The surface this binder covers on its target, a DUF192 domain-containing protein from a Candidatus Woesearchaeota archaeon, takes in a largely hydrophobic helical stretch, a short piece of strand, and loops carrying basic, aromatic and aliphatic side chains. The binder is a helical minibinder of 89 residues.

Target sequence: MIKNTTKKTVIAGECKKRRNILSKTFGLMLKNNITPLLFVFRREKIIPIHTLLVKKPIDLMYLDRQMKVVDIKKGLLPYRFYTPKARAMYVLELPAGYISKSRTSVGDLVNFK

Starting binder sequence: MKELEKKVEKLKKKMKKEIGSNEIVGDIMEDAEDEVFAKYGDEIKEYAEIGRKGGEEAKKAVKKLVIKLMKELLKVGEKKFEEYLKKLN

Predicted starting complex, target first:
């Protein structure tokens, strides 16, 4: 369960956890359904995301080492390349609309269970 | 595409056998991925624009780029694996 502790809302129920964008997301991006996916990295860095093989819009949420939201991209369309505005250690890839439904904003704190 | 994913997993399994740590294997593959993104970022953006125009030729071109990126990931991953082993000895 992924929670916004600042807004006291639920962002997503279950998510898959990955360390690799290219090797794993290629296979997952070919699927028809977008499920919550959490990318976990070793260091804070600029983490671009591409949607070359994605078939539906997605929401992106970038989190720093302290689990604070540092950047949001709502409704990223297929065939895009998004470079975040801030360094992050986590990227949460969600079906479109999940960020708005949870009322999540930059600066909010997130918790993973 | 599935064949390349299997090759990446085979490389990671080989690395784990030699190194003995999934964390270090993950670090090597993360660094390899960063290098591929840094080297091919502009090409990815260009092909995203091509893919947006649509049509079967455009989709085929985007798929070929993805295949190329996976092949580069394998190449860079193996290179970094060998560099890691040299530093151990």
């Amino acid at each position: 369960m992924i929670k916004n502790t600042t807004k006291k809302t639920v962002i997503a129920g279950e998510c898959k956890k990955r360390r690799n964008i290219l090797s794993k997301t290629f296979g997952l991006m070919l699927k028809n359904n977008i499920t919550p996916l959490l990318f976990v990295f070793r260091r804070e860095k600029i983490i671009p995301i591409h949607t070359l093989l994605v078939k539906k819009p997605i929401d992106l949420m970038y989190l720093d080492r302290q689990m604070k939201v540092v950047d949001i991209k709502k409704g990223l369309l297929p065939y895009r390349f998004y470079t975040p505005k801030a360094r992050a250690m986590y990227v949460l890839e969600l079906p479109a609309g999940y960020i708005s439904k949870s009322r999540t904003s930059v600066g909010d704190l997130v918790n993973f269970k | 595409m599935k064949e390349l994913e299997k090759k990446v997993e085979k490389l990671k399994k080989k690395m784990k056998k030699e190194i003995g740590s999934n964390e270090i294997v993950g670090d090597i593959m993360e660094d390899a991925e960063d290098e591929v993104f840094a080297k091919y970022g502009d090409e990815i953006k260009e092909y995203a624009e091509i893919g947006r125009k649509g049509g079967e030729e455009a989709k085929k071109a985007v798929k070929k780029l993805v295949i190329k990126l996976m092949k580069e990931l394998l190449k860079v991953g193996e290179k970094k694996f060998e560099e890691y082993l040299k530093k151990l000895n």

Every structure and binding change here was computed by a prediction model, and none was measured. Each step mutated the best design so far, called the reference. Mutations are always in the binder, and target residues are identified as such.

## Step 1: F37M

The short version for F37M: likely better binding. In helix 2, the phenylalanine had rested against the target's I21, L22 and H50. Methionine kept target L22 and reached target F81, so a slimmer, flexible side chain may have suited this spot better. Although the binder's R52 lost its hold on target Y79, this variant became the reference.

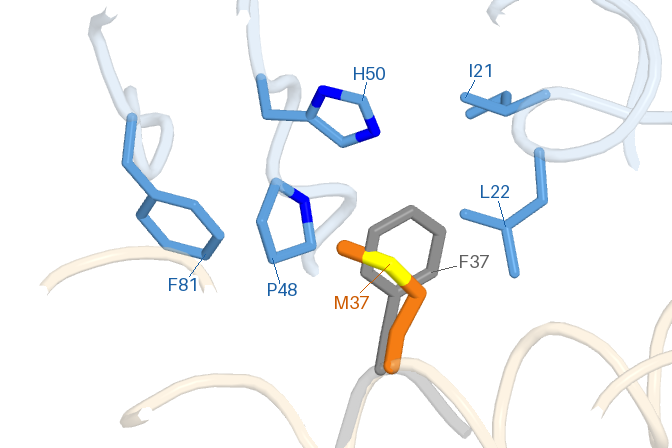
F37M near target I21, L22, P48, H50 and F81, with the old side chain gray, the new one orange and target residues blue. In every panel, a dashed line is a polar contact in that particular model; a bond that most other predictions lack is treated as absent in the text.

## Step 2: D27F, E30I and A48V

Binding was modelled for D27F, E30I and A48V together, and they hurt it badly. In helix 2, D27 and E30 had paired with the target's basic cluster of R19, R42 and K45, while A48 lay against target R80. The variant could not be placed reliably, so lost charge pairing is only a plausible explanation. The reference stood.

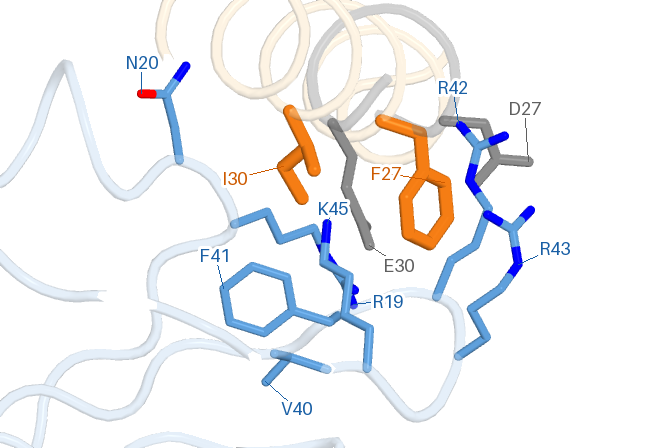
E30I and D27F with target R19, F41, R42 and K45.

## Step 3: G41M and K63Y

With G41M and K63Y, the predicted interaction gained strength over the reference. Both old residues had only grazed the target. Now M41 in helix 2 leaned on target F81, and Y63 in helix 3 on target L30 and L53. The binder shifted, bringing V8, M15 and I19 of helix 1 into hydrophobic contact while losing some polar links. Either mutation could have helped by burying more nonpolar surface, and both were kept.

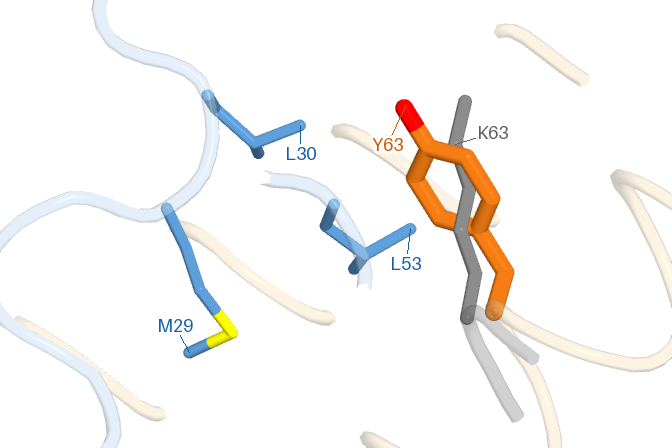
K63Y with target M29, L30 and L53.

## Step 4: G26V and V62T

For G26V with V62T, the computed call was weaker binding than the reference. Position 26 still only brushed target R19. In helix 3, V62 had nestled among the target's L52, L53 and Y79, and threonine lost the L53 contact. Its hydroxyl may have been unwelcome among leucines, though helix 1 lost packing too. Neither mutation was kept.

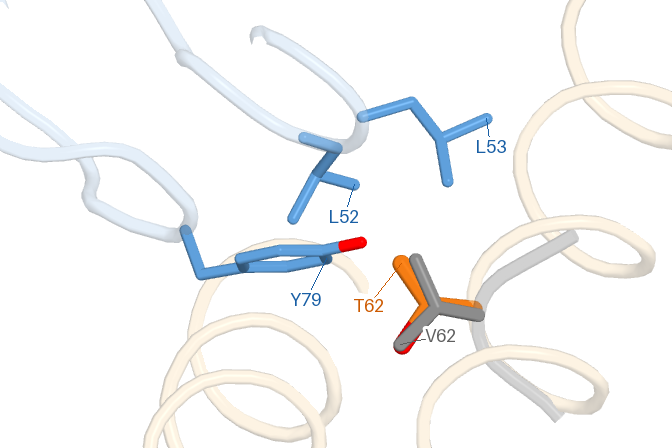
V62T with target L52, L53 and Y79.

## Step 5: M15V, E30Y and V62P

By the model's reckoning, M15V, E30Y and V62P made a far weaker binder than the reference. V15 no longer reached target I21 and F26. Y30 packed broadly but gave up the salt bridge to target K45, and P62 lost target L53. Proline may also have strained helix 3, since it lacks a backbone hydrogen bond donor. All were discarded.

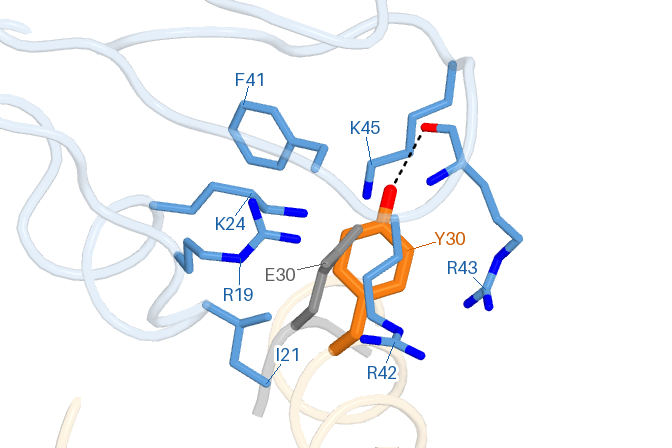
E30Y with target I21, F41, R42, R43 and K45.

## Step 6: E33D and G51Q

Were the binder to take on E33D and G51Q, the expected result would be a large loss of binding. In helix 2, E33 had lain against target I21 and K24. Aspartate kept the former, made a salt bridge to the latter and added target L22, while Q51 settled onto target Y79. The binder's I19 and R52 lost packing, but the contacts do not explain so large a drop. The pair was dropped.

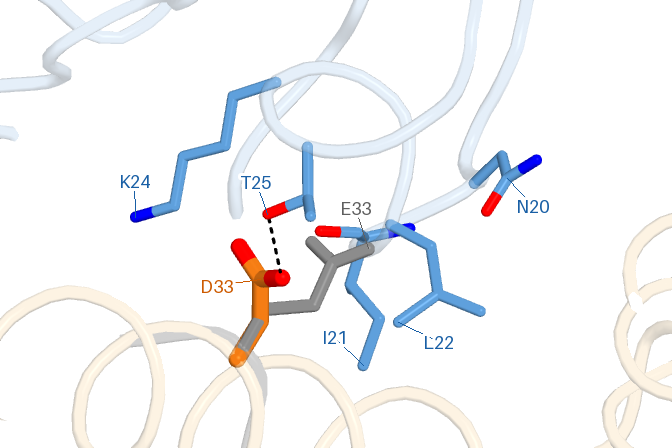
E33D with target I21, L22 and K24.

## Step 7: D34V, R52D and V62M

The short version for D34V, R52D and V62M: likely much worse binding. D34 had formed salt bridges with target K24 and K45, R52 had hydrogen-bonded to the backbone of target Y79, and V62 had sat against target L52, L53 and Y79. With no trustworthy placement for the variant, the cause remained unclear. The reference stayed.

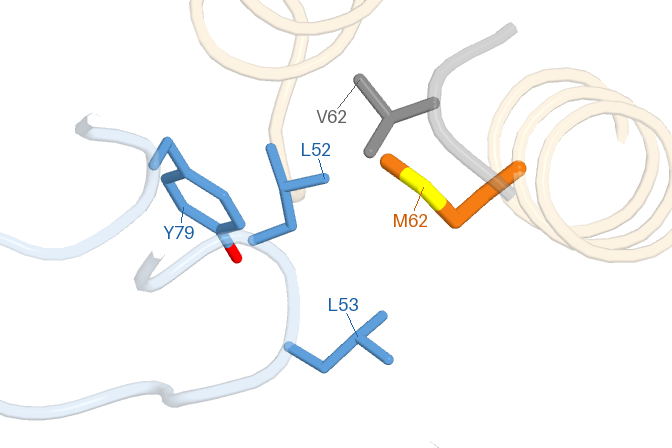
V62M with target L52, L53 and Y79.

## Step 8: D34Y

Binding was evaluated for D34Y alone, which was predicted to hurt it. The tyrosine in helix 2 still touched target K45 and added a hydrogen bond to the backbone of target I46. However, the salt bridges to target K24 and K45 vanished, and the binder shifted, losing helix 1 packing. A negative charge seemed the better match for these lysines, and D34 stayed.

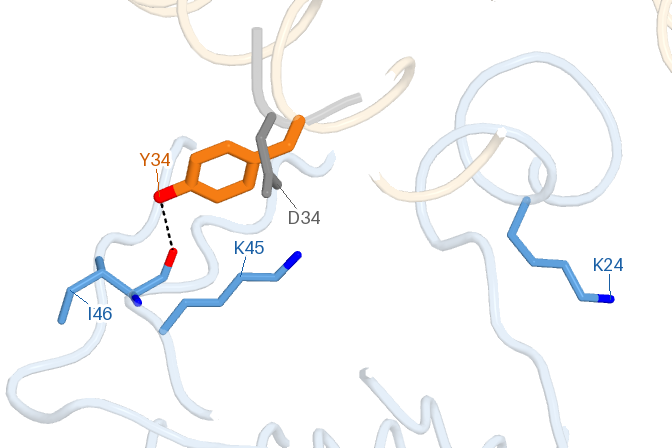
D34Y with target K24, K45 and I46.

## Step 9: E9K and D27N

With E9K and D27N, the modelled interaction kept roughly the strength of the reference. E9 in helix 1 had merely skimmed target L30, and lysine found no lasting partner. N27 lost the salt bridge to target R19 but stayed against target R42, hydrogen-bonding to it through the binder's backbone. The charge at 27 thus appeared dispensable here. Neither mutation was carried forward.

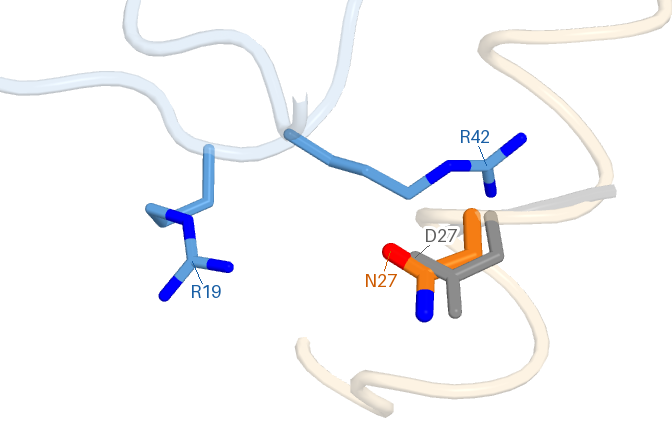
D27N with target R19 and R42.

## Step 10: M29A and M70W

The prediction for M29A with M70W was weakened binding relative to the reference. A29 in helix 2 still touched target I21, and W70 in helix 3 kept target F26 while adding target L22. These contacts offer no clear reason for the decline, and both methionines stayed.

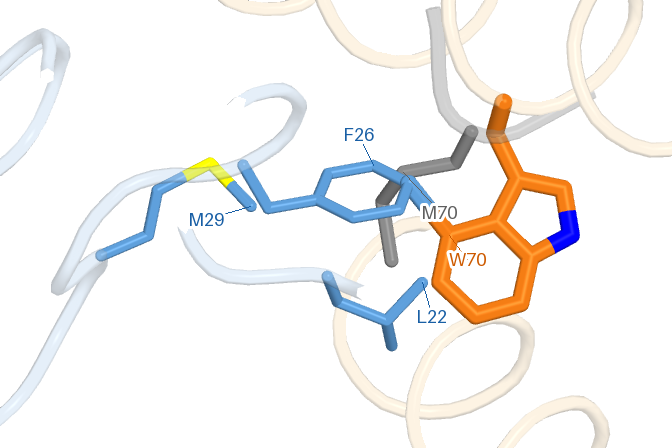
M70W with target L22, F26 and M29.

## Step 11: V8L

By the model's reckoning, the V8L variant was about as good a binder as the reference. Valine and leucine both rested on target L30 from helix 1, suggesting room for an extra carbon but little reward for it. The reference kept V8.

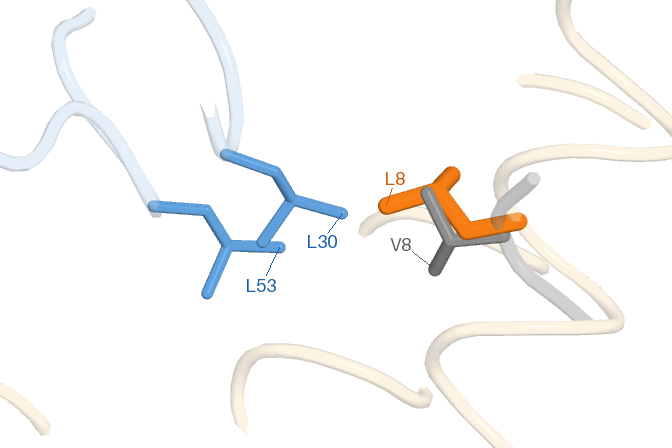
V8L with target L30 and L53.

## Step 12: M37W

Were the binder to adopt M37W, the predicted result would be a loss of binding. M37 by now lay against target P48 and F81. Tryptophan kept those, added target K24, I49 and H50, and hydrogen-bonded to target T25, but the binder's I44 came away from target L52. The bulky ring may have disturbed neighbouring packing, which fits methionine's earlier edge over phenylalanine. M37 stayed.

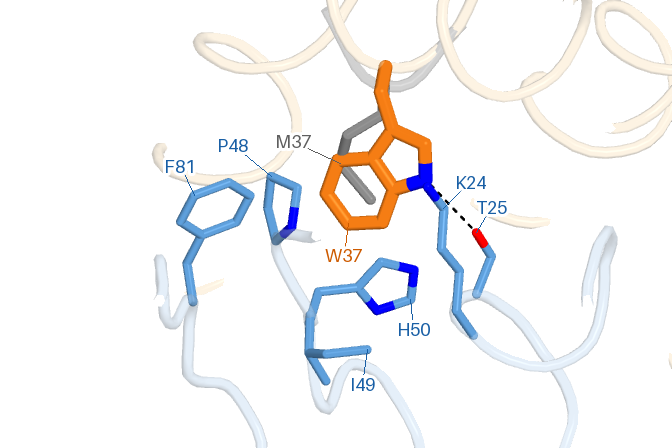
M37W with target K24, T25, P48, I49, H50 and F81.

## Step 13: E5K, D31Y and M41F

The short version for E5K, D31Y and M41F: likely worse binding. Position 5 remained at the fringe near target L30, and F41 met target F81 as methionine had. In helix 2, D31 had made salt bridges with target R42 and R43, whereas tyrosine only rested against the latter. That lost charge pairing is a possible cause, though it was not tested alone. None was kept.

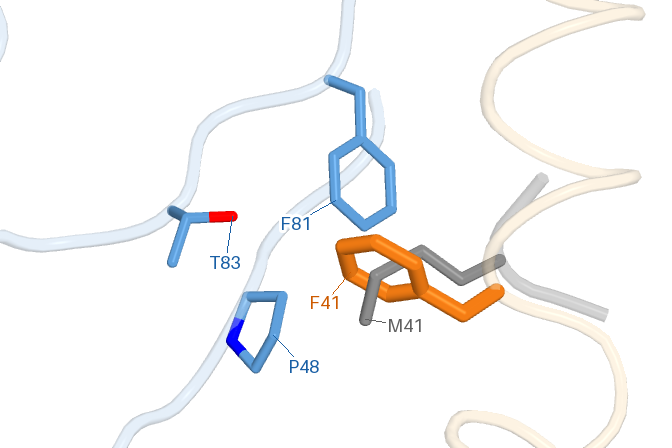
M41F with target P48, F81 and T83.

## Step 14: E5D, M15Q and M29S

Binding was computed for E5D, M15Q and M29S, which together hurt it. Position 5 again hardly reached target L30. Q15 left target I21 and F26 for target L22, and S29 all but let go of target I21. Swapping methionines for polar residues probably left this hydrophobic stretch less well covered. The reference was unchanged.

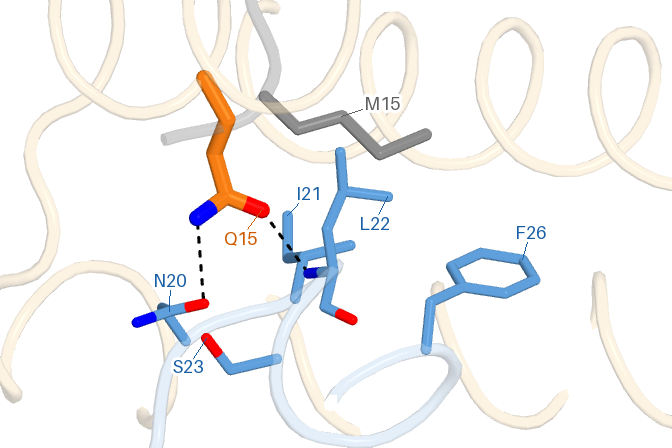
M15Q with target I21, L22 and F26.

## Step 15: K10E, G26H and L74I

With K10E, G26H and L74I, the predicted interaction grew stronger than the reference's. Positions 10 and 74 had no stable target contact before or after. In helix 2, where glycine had scarcely reached target R19, histidine lay against it and hydrogen-bonded to target N20 through both backbone and side chain. The binder's E23 and E30 also gained salt bridges to target R19, though V8, I19 and M29 lost packing. H26 is a plausible contributor but was not isolated, and all three mutations entered the reference.

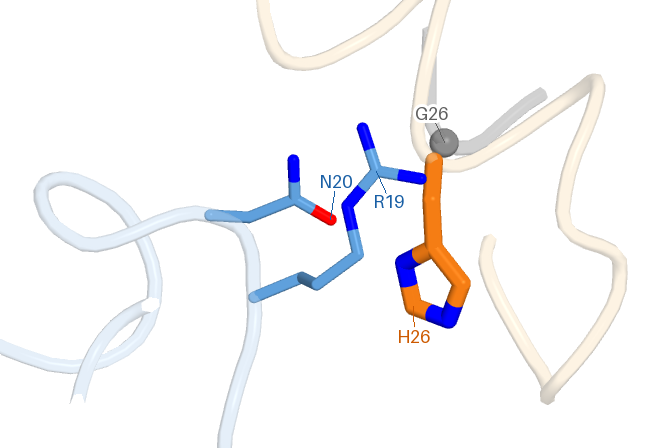
G26H with target R19 and N20.

## Step 16: M15L, D34N and I44L

For M15L, D34N and I44L, the computed call was much weaker binding than the new reference. L15 lost methionine's faint contacts, and N34 exchanged the salt bridge to target K45 for a hydrogen bond to target K24. In helix 2, I44 had spanned target H50, L52 and F81, of which leucine held only L52. The binder also shifted, pulling its H26 off target R19. Any of these losses could have mattered, and the set was rejected.

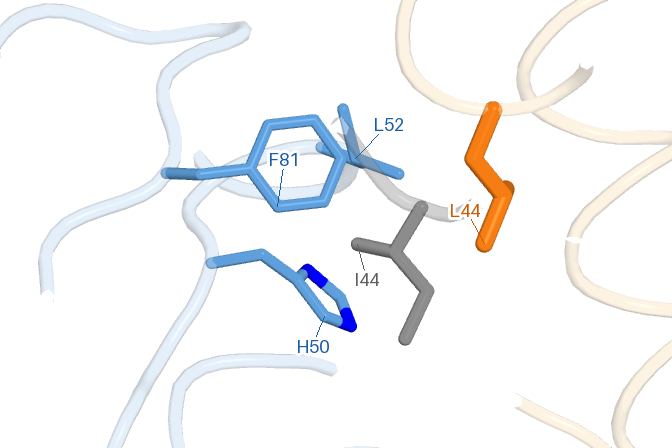
I44L with target H50, L52 and F81.

## Step 17: E9I and I19G

By the model's reckoning, E9I with I19G made a weaker binder than the reference. In helix 1, E9 had rested on target L30 and I19 had brushed target N20 and S23, but neither replacement stayed in contact. The binder's E33 also lost hydrogen bonds to target S23, perhaps because glycine loosened the fold. Both mutations were left behind.

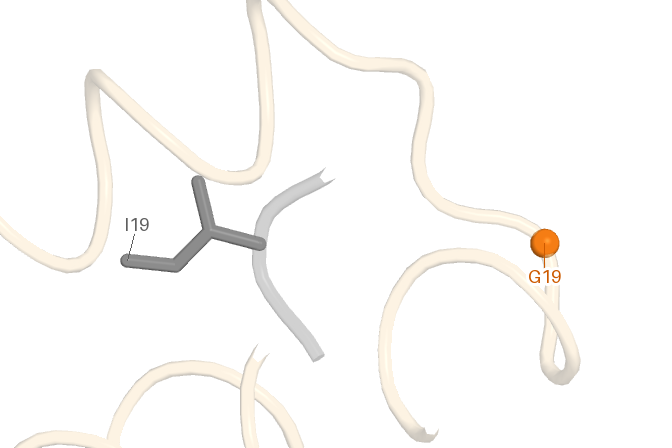
I19G, with the old binder laid onto the new pose and no target residue near enough to draw.

## Step 18: M41R and L73Y

Were the binder to take on M41R and L73Y, the expected result would be weaker binding. R41 kept target F81 but lost target P48, and position 73 in helix 3 moved from target S23 to L22. The binder's H26 and E33 lost hydrogen bonds as well. A charge on a nonpolar patch or crowding by tyrosine could have been responsible. Neither was adopted.

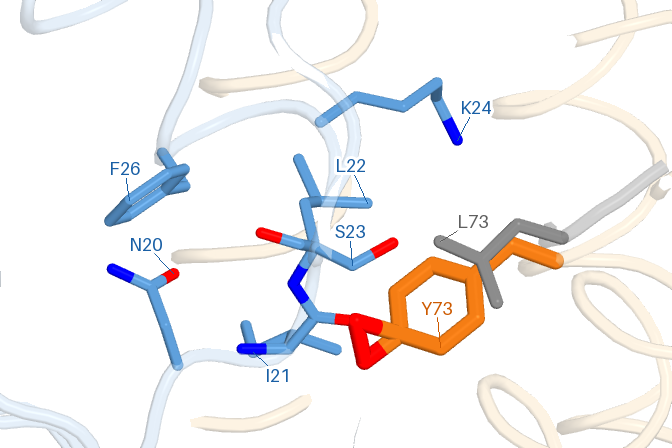
L73Y with target N20, I21, L22 and S23.

## Step 19: E30D and I44R

The short version for E30D and I44R: likely far worse binding. D30 kept the salt bridge to target K45 but lost the target's R19, F41 and R42 backbone. R44 retained target F81 without H50 or L52, and the binder shifted. The shorter acid may have lacked reach, or arginine may have fitted poorly on the hydrophobic surface. The reference held.

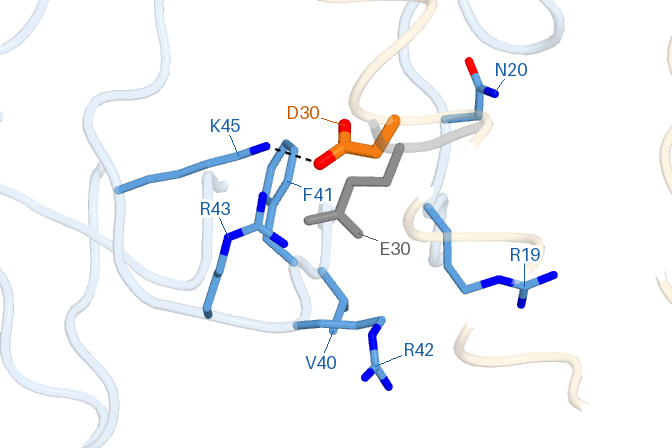
E30D with target R19, F41, R42 and K45.

## The resulting design

The best design came from step 15 and carried K10E, G26H, F37M, G41M, K63Y and L74I. It was predicted to bind far better than the start, with a confidently modelled interface.

Final binder sequence: MKELEKKVEELKKKMKKEIGSNEIVHDIMEDAEDEVMAKYMDEIKEYAEIGRKGGEEAKKAVYKLVIKLMKELIKVGEKKFEEYLKKLN

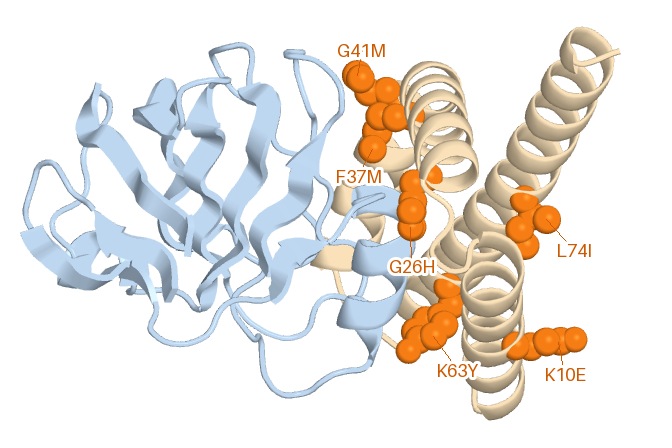
The whole final complex, with the target pale blue, the binder pale orange and side chains that differ from the start as orange spheres.

## What this target wants

The predictions favored acidic residues along helix 2, facing the target's R19, R42 and K45. The cleanest case was the binder's D34, where a lone change to tyrosine lowered predicted binding. Glutamate looked preferable at 30 and 33, as every variant replacing either fell sharply, even with aspartate, though always alongside other mutations. D27 seemed more forgiving, and histidine at 26, reaching target R19 and N20, belonged to a favored set.

Against the target's P48, L52 and F81, the predictions favored nonaromatic hydrophobic side chains: methionine at binder positions 37 and 41, and isoleucine at 44. Only 37 was tested alone, and there methionine outperformed both phenylalanine and tryptophan. On helix 3, the favored design used V62, Y63, V66 and M70 to cover the target's F26, L30, L52 and L53, although V66 was never varied.

The changes to avoid, judging mostly from combined mutations, were removing the acid at binder position 34, removing or shortening it at 30, shortening it at 33, and putting aromatic rings at 37, arginine at 41 or 44, or threonine, proline or methionine at 62. Larger side chains sometimes touched more of the target while predicted binding fell, so the predictions favored matching charge, reach and shape at each position.